# A nanobody on the sheet of a PepSY domain

The surface covered by this nanobody was mostly β-sheet, with exposed phenylalanine, methionine and tyrosine side chains bordered by charged residues from the loops and a helix. It belonged to a PepSY domain-containing protein from Bacillaceae.

Target sequence: MDKKYIEETASNVAAEYMLVEEDIDFVVTDVQITKEDVGVAFVNGYVRNEKNKKYSVMVDYRADFDIGGYGEIDDEK

Starting nanobody: ELQLVESGGGLVQAGGSLTVSCAASGRSDNVYAVGWSRQAPGKERELVAGIFSDGGKIYADTVKGRFTISRDNAKNTLYLQMNSLKPEDTAMYYCAALVKTDSSDLESYWGQGTQVTVSG

The predicted pose of the binder on its target:
């Protein structure tokens, strides 16, 4: 599966999930892609107008880009 | 080269608790995250929990609220506390380390696994 396709698709799915399901306006900053034996893309970003509120969204790109979970990234606290 | 050795697996009754451990040895620059995956018979390996290099934690929705990931940096050891265990949590549990090799690429390293069996 093409890496650019995974990046773009995972970003779109994660942002839509965060907005629709969590009511979070999520701004994607980067995507980190594992090999297919793990099969997850980590879509990282922050809440629009709240740059210190950061999340990572776990996207299973082997399972039709299903959302596996998400977590708040804790820079310090 | 980074090496990972899991321990602490076993047989536990449904509703019970178990802690698995992962001892890391060797060093790798650019570790992005460390965590736990699991593989049940006939299923794909799935990521269960992780700790990012900045300390942030992430859990699969299937274990959120029941499992807690932690690490002891002085001992280079990663832990997964599993509470309220269910038969569907039965799997080989693998410690995983994700290492950046490019701006968006992660390589995975994992151990041989430790078996967790939950009987109803």
């Amino acid at each position: 599966m093409d890496k650019k396709y995974i990046e773009e698709t995972a970003s779109n799915v994660a942002a839509e999930y965060m907005l629709v399901e969590e009511d979070i306006d999520f701004v994607v900053t980067d995507v980190q892609i594992t090999k297919e034996d793990v099969g997850v893309a980590f879509v990282n970003g922050y809440v629009r107008n709240e740059k210190n509120k950061k999340y990572s969204v776990m996207v299973d790109y082997r399972a039709d880009f299903d959302i596996g979970g998400y977590g708040e990234i804790d820079d310090e606290k | 080269e980074l090496q990972l050795v899991e321990s602490g697996g076993g047989l536990v009754q449904a509703g019970g608790s178990l802690t698995v451990s992962c001892a890391a040895s060797g060093r790798s620059d650019n570790v992005y995250a460390v965590g736990w995956s699991r593989q049940a018979p006939g299923k794909e390996r799935e990521l269960v929990a992780g700790i990012f290099s900045d300390g942030g934690k992430i859990y699969a929705d299937t274990v959120k609220g029941r499992f807690t990931i932690s690490r002891d940096n002085a001992k280079n050891t990663l832990y997964l506390q599993m509470n309220s265990l269910k038969p569907e949590d039965t799997a080989m549990y693998y410690c995983a380390a994700l290492v950046k090799t490019d701006s968006s690429d992660l390589e995975s390293y994992w151990g041989q696994g430790t078996q967790v069996t939950v009987s109803g």

All structures, and every judgment of whether binding rose, fell or held, were computed rather than measured. Numbering runs sequentially along each chain and follows no antibody scheme.

In the starting model, binder Tyr32, Leu47, Phe52, Leu98 and Leu106 gathered around target Phe42. CDR3 made backbone hydrogen bonds with target Ile33 and salt bridges with target Lys3 and Lys35, while the framework reached target Arg62 and Gly68. Each round mutated the incumbent, the best design up to that point, and was compared with it.

## Round 1: Phe52→Pro

What Phe52→Pro did to predicted binding was reduce it sharply. In CDR2, the phenylalanine had rested against target Phe42 and Ser56. Proline reached only target Ile73, and binder Lys100 lost its hydrogen bond to target Gln32. The missing aromatic packing was the likely cost, though proline may also have strained the backbone.

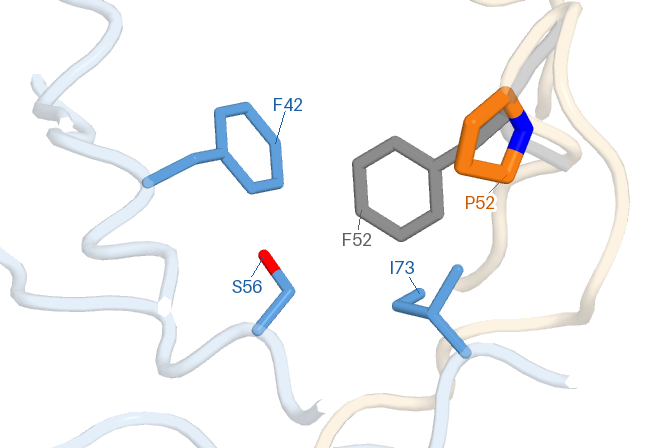
Phe52→Pro, with the old side chain in gray, the new one in orange, and target Phe42, Ser56 and Ile73 in blue. Here and below, any dashes link polar atoms that lie close in one sampled model; the text goes by what most predictions agree on, which may be fewer bonds.

## Round 2: Lys100→Pro

According to the prediction, the Lys100→Pro variant bound about as well as the incumbent, which was retained. This CDR3 lysine had donated a hydrogen bond to target Gln32, whereas proline made no lasting contact. The bond was apparently worth little, as is common when a flexible side chain can bond to water instead.

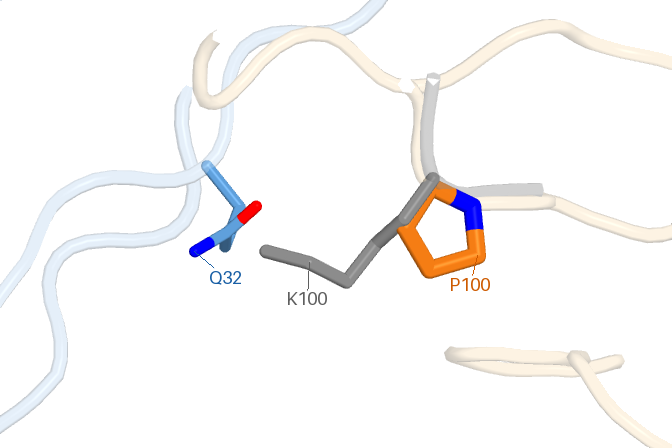
Lys100→Pro beside target Gln32.

## Round 3: Ile58→Met

For Ile58→Met, the computed verdict was an impaired binder. The CDR2 isoleucine had lain against target Ser56, Met58 and Tyr70. Methionine kept those neighbors and added target Phe42 and Val57, while the bond from binder Lys100 to target Gln32 disappeared. The contacts alone did not explain the decline; perhaps the flexible chain cost more to hold in place than the branched one.

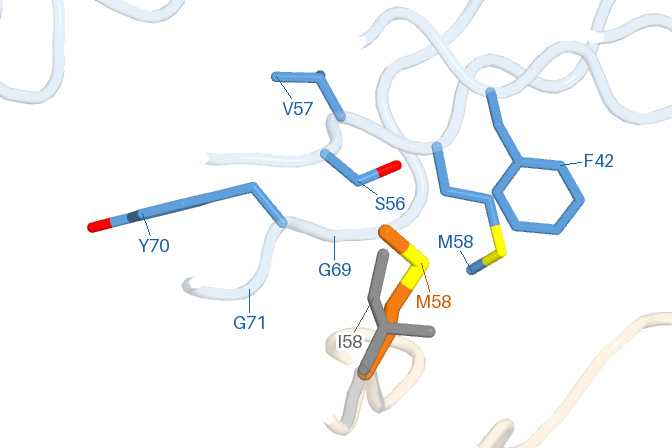
Ile58→Met among target Phe42, Ser56, Val57, Met58 and Tyr70.

## Round 4: Ala33→Leu

With Ala33→Leu, predicted binding improved, and the variant became the incumbent. Alanine at this CDR1 position had made no consistent contact, but leucine reached target Phe42. It probably filled out the hydrophobic cluster around that ring, shielding more of it from water.

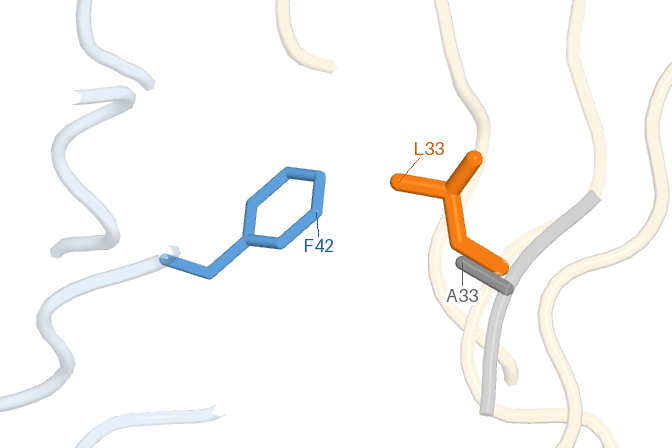
Ala33→Leu beside target Phe42.

## Round 5: Ile58→Gln

Ile58→Gln left the nanobody a much weaker binder in the prediction. The variant could not be placed reliably on the target, so its contacts were unknown. Isoleucine had covered target Ser56, Met58 and Tyr70, and a polar amide was plausibly a poor match for that largely nonpolar patch.

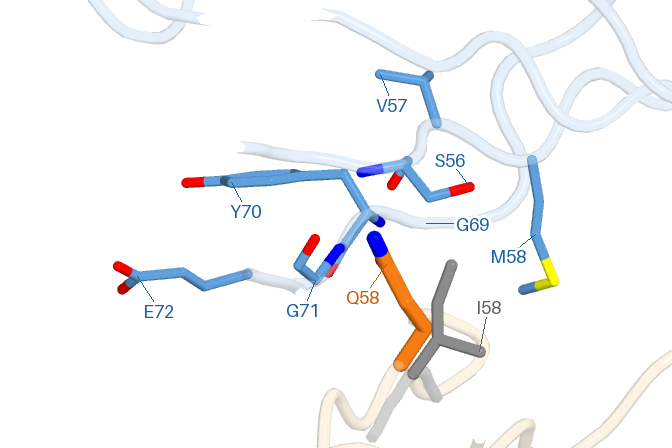
Ile58→Gln laid onto the earlier design's pose, near target Ser56, Met58 and Tyr70.

## Round 6: Tyr32→Lys

The effect of Tyr32→Lys was to cut modelled binding severely. The CDR1 tyrosine had packed against target Gln32 and Phe42 and hydrogen-bonded to target Asn44. Lysine merely grazed Gln32, and the backbone hydrogen bond linking binder Ser103 to that residue also went. A slender, charged chain evidently replaced neither the ring nor its hydroxyl.

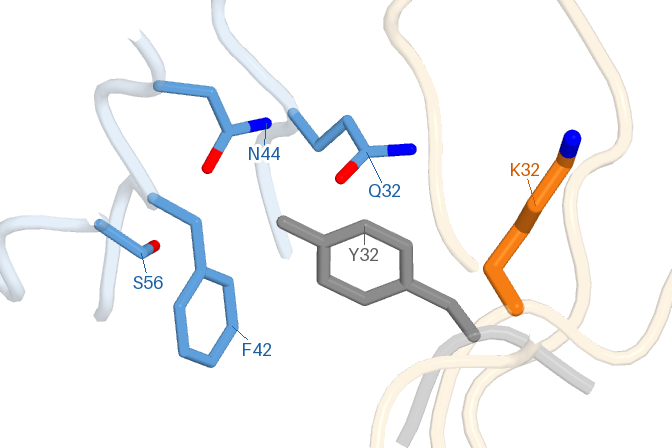
Tyr32→Lys with target Gln32, Phe42, Asn44 and Ser56.

## Round 7: Gly56→Glu

The prediction had the Gly56→Glu variant binding far worse than the incumbent. This CDR2 glycine had skimmed target Glu72, Ile73 and Asp74, and no trustworthy pose emerged for its replacement. A carboxylate could have been repelled by those acidic neighbors, or the loop may simply have needed glycine's small size and backbone freedom.

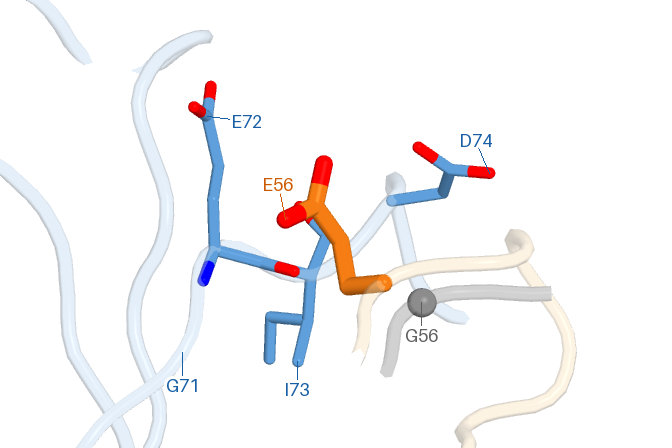
Gly56→Glu laid onto the earlier design's pose, near target Glu72, Ile73 and Asp74.

## Round 8: Lys100→Ser

The computed verdict on Lys100→Ser was an equivalent binder, and the incumbent stayed. By now the lysine only brushed target Gln32, and serine found no stable partner. Binder Ser103 lost its backbone hydrogen bond to the same glutamine without evident cost. As with proline, the result suggested that the lysine contributed little.

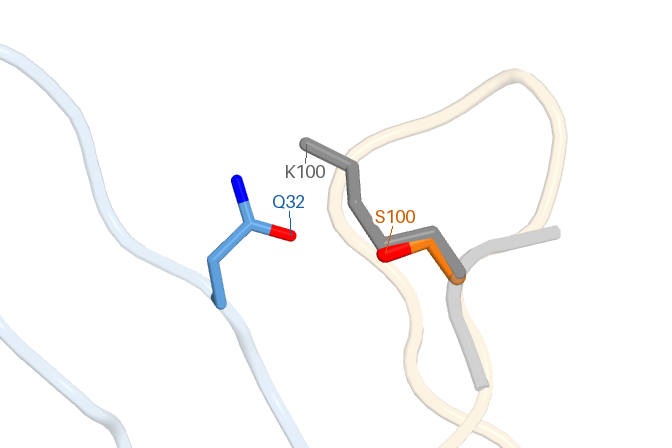
Lys100→Ser beside target Gln32.

## Round 9: Ser103→Asn

For Ser103→Asn, predicted binding persisted essentially unchanged, and the mutation was not kept. Asparagine at this CDR3 position gave up the backbone hydrogen bond to target Gln32 and formed nothing durable in exchange. The nearby backbone pairing of binder Ser104 and Leu106 with target Ile33 was presumably enough to hold the loop.

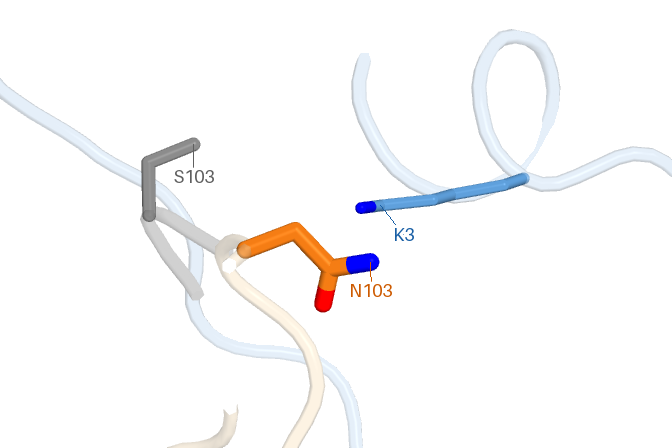
Ser103→Asn shown with target Lys3.

## Round 10: Ser28→Ala and Glu107→Asp

Together, Ser28→Ala and Glu107→Asp made the nanobody a stronger predicted binder, and both were carried forward. Position 28, in CDR1, had no persistent contact before or after. In CDR3, aspartate preserved the salt bridge that glutamate had made with target Lys35. The shorter acid may have held that bridge with less loss of freedom, or alanine may have influenced the shape of CDR1. The contacts offered no explanation, however, and neither mutation was tested alone.

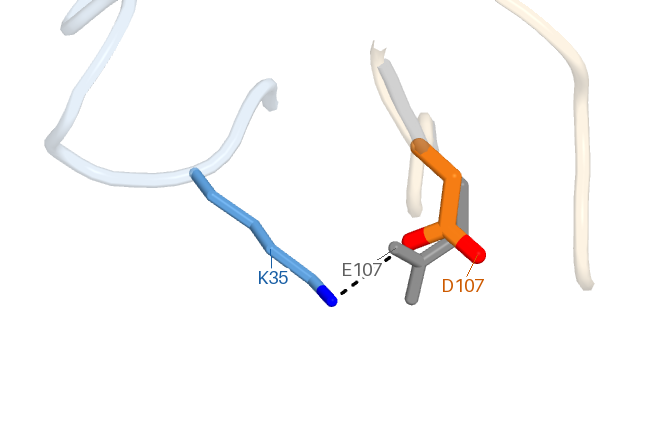
Glu107→Asp beside target Lys35.

## Round 11: Tyr32→His

What Tyr32→His did was lower computed binding steeply against the new incumbent. Histidine packed against target Gln32 and hydrogen-bonded to it, but no longer engaged target Phe42 or Asn44. Elsewhere, binder Ser103, Ser104 and Trp110 lost contacts with target Gln32, Lys3 and Asp37, respectively. A smaller, more polar ring seemed unable to span the site as tyrosine had.

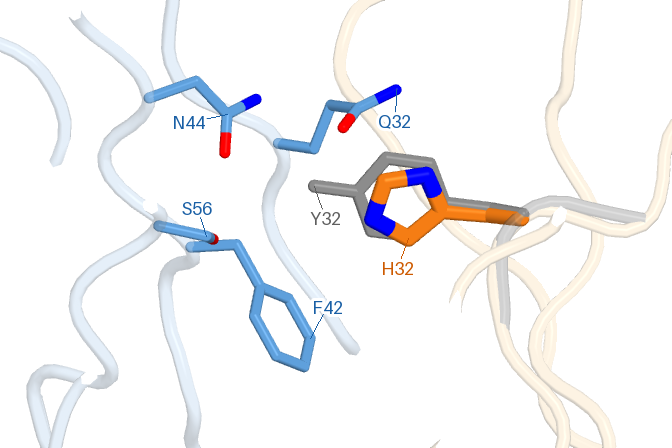
Tyr32→His with target Gln32, Phe42, Asn44 and Ser56.

## Round 12: Tyr32→Leu

According to the model, the Tyr32→Leu variant bound much less well than the incumbent. Leucine retained only the packing against target Gln32, and binder Ser103 again lost its backbone bond there. Lysine, histidine and leucine had all let go of target Phe42 and Asn44, which suggested that tyrosine's reach to those residues mattered more than hydrophobicity or a ring as such.

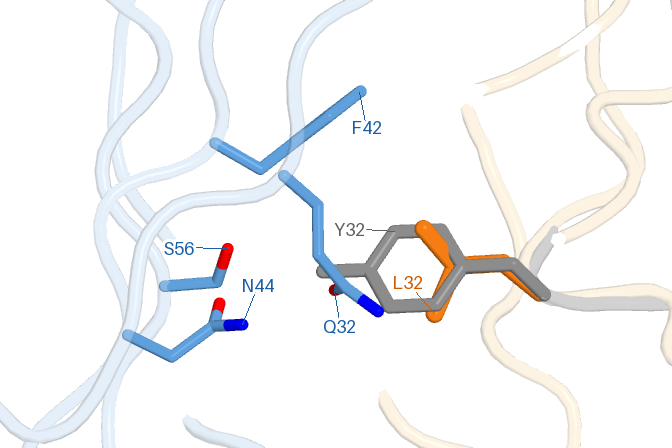
Tyr32→Leu with target Gln32, Phe42, Asn44 and Ser56.

## Round 13: Ile58→Tyr

On Ile58→Tyr, the predicted verdict was a badly impaired binder. Isoleucine had been touching target Ser56, Met58, Tyr70 and Gly71; tyrosine traded Ser56 for Gly69. In the binder framework, Glu44 lost its packing and Arg45 its backbone hydrogen bond with target Arg62, and Trp110 came away from target Asp37. Such distant losses suggested that the bulky ring had shifted the whole nanobody on the sheet.

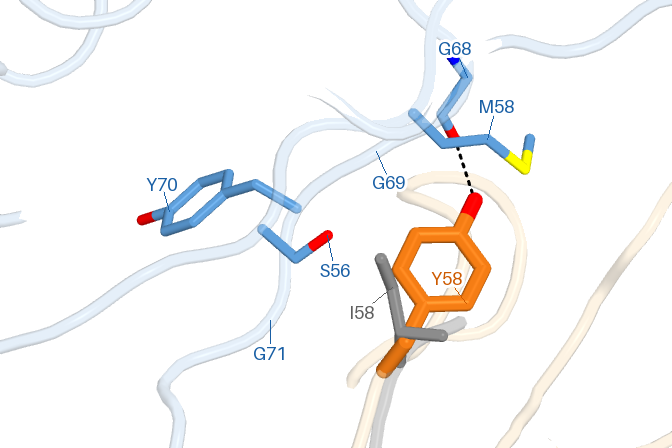
Ile58→Tyr among target Ser56, Met58, Gly69, Tyr70 and Gly71.

## Round 14: Asp54→Ser and Ile58→Thr

With Asp54→Ser and Ile58→Thr, expected binding remained about level, so neither was adopted. The CDR2 aspartate had made only glancing contact with target Ile73 and Glu76. Serine hydrogen-bonded to target Asp74 and the backbone of Ile73, packed against Asp74, and paired its own backbone with that of target Asp75. Binder Gly56 gained a backbone bond to target Ile73 as well.

Threonine, meanwhile, scarcely reached the patch that isoleucine had covered. Binder Ser103 exchanged its bond with target Gln32 for one with Lys3, and binder Trp110 left target Asp37. A gain at position 54 may have offset a loss at 58, but the paired test could not separate them.

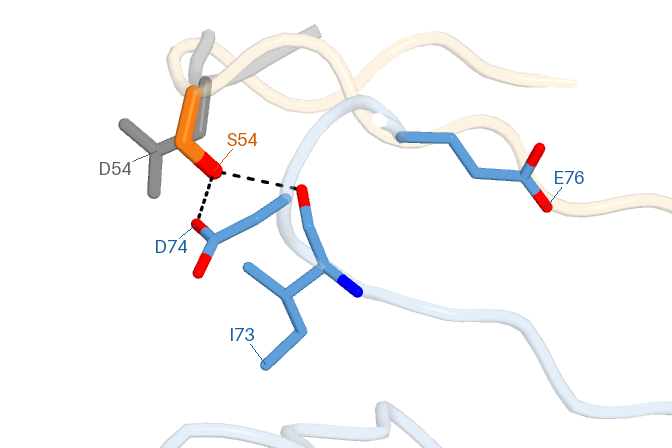
Asp54→Ser near target Ile73, Asp74 and Glu76.

## Round 15: Gly56→Ile and Ser108→Glu

Gly56→Ile with Ser108→Glu left a far weaker binder in the model. Isoleucine settled against target Ile73, which binder Phe52 had come to contact in the incumbent and now lost. In CDR3, serine had lightly touched target Asp37 and Val38. Glutamate packed against target Lys35 and Val38 and bonded to the Lys35 backbone, but brought its negative charge close to Asp37, from which binder Trp110 withdrew. Crowding in CDR2, charge repulsion or both could have been responsible.

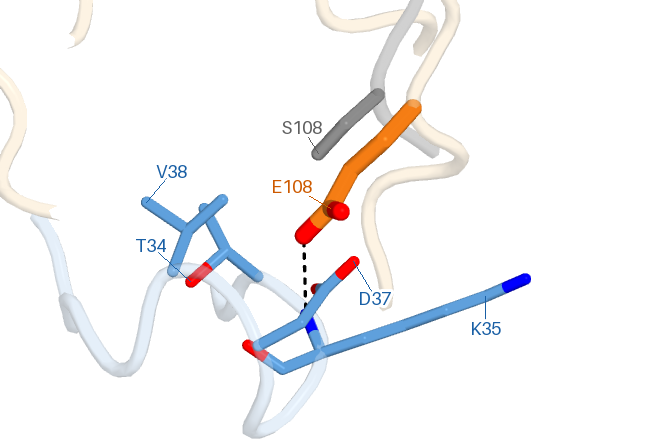
Ser108→Glu with target Thr34, Lys35, Asp37 and Val38.

## Round 16: Asp54→Glu

The effect of Asp54→Glu was to improve predicted binding, and the variant took over as incumbent. Where aspartate had hardly met target Ile73 and Glu76, glutamate lay against target Ile73 and Asp74 and made a backbone-to-backbone hydrogen bond with target Asp75. Binder Gly56 paired likewise with target Ile73. Since the charge was unchanged, the gain probably came from CDR2 sitting more closely on this target loop. The serine variant had formed the same backbone bonds, so they did not seem to require a longer side chain.

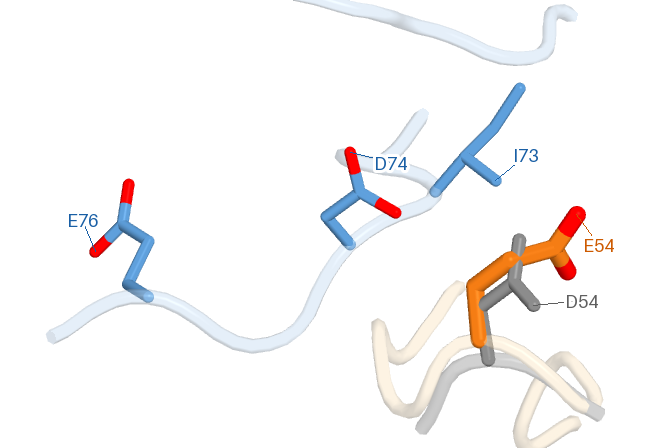
Asp54→Glu near target Ile73, Asp74 and Glu76.

## The resulting design

The best design of the series carried Ser28→Ala, Ala33→Leu, Asp54→Glu and Glu107→Asp. It was predicted to bind far better than the starting nanobody, and its interface was modelled with confidence.

Final sequence: ELQLVESGGGLVQAGGSLTVSCAASGRADNVYLVGWSRQAPGKERELVAGIFSEGGKIYADTVKGRFTISRDNAKNTLYLQMNSLKPEDTAMYYCAALVKTDSSDLDSYWGQGTQVTVSG

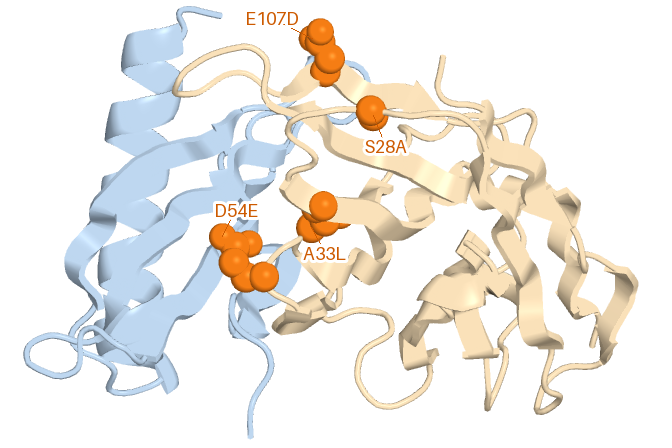
The whole final complex, with the target in pale blue, the binder in pale orange, and the side chains that differ from the start as orange spheres.

## What this target wants from a binder

The predictions favored a hydrophobic enclosure of target Phe42, built from binder Tyr32, Leu33, Leu47, Phe52, Leu98 and Leu106. Among the positions varied, that meant tyrosine at 32, which also bonded to target Asn44, leucine over alanine at 33, and phenylalanine over proline at 52. Against target Met58 and Tyr70, binder position 58 was best served by the compact, branched, nonpolar isoleucine.

Around that center, the favored model paired backbones: CDR3 with target Ile33, framework Asp61 with target Gly68, and CDR2 Glu54 and Gly56 with target Asp75 and Ile73. Acids at binder positions 44, 105 and 107 met target Arg62, Lys3 and Lys35, although no round removed those charges to test their worth. Binder positions 100 and 103 tolerated the replacements tried.

The predictions argued against giving up the binder's Tyr32 or Phe52, and against a long, flexible or bulky side chain at 58. Less certainly, they favored keeping glycine at binder position 56 and avoiding an acid at 108, next to target Asp37.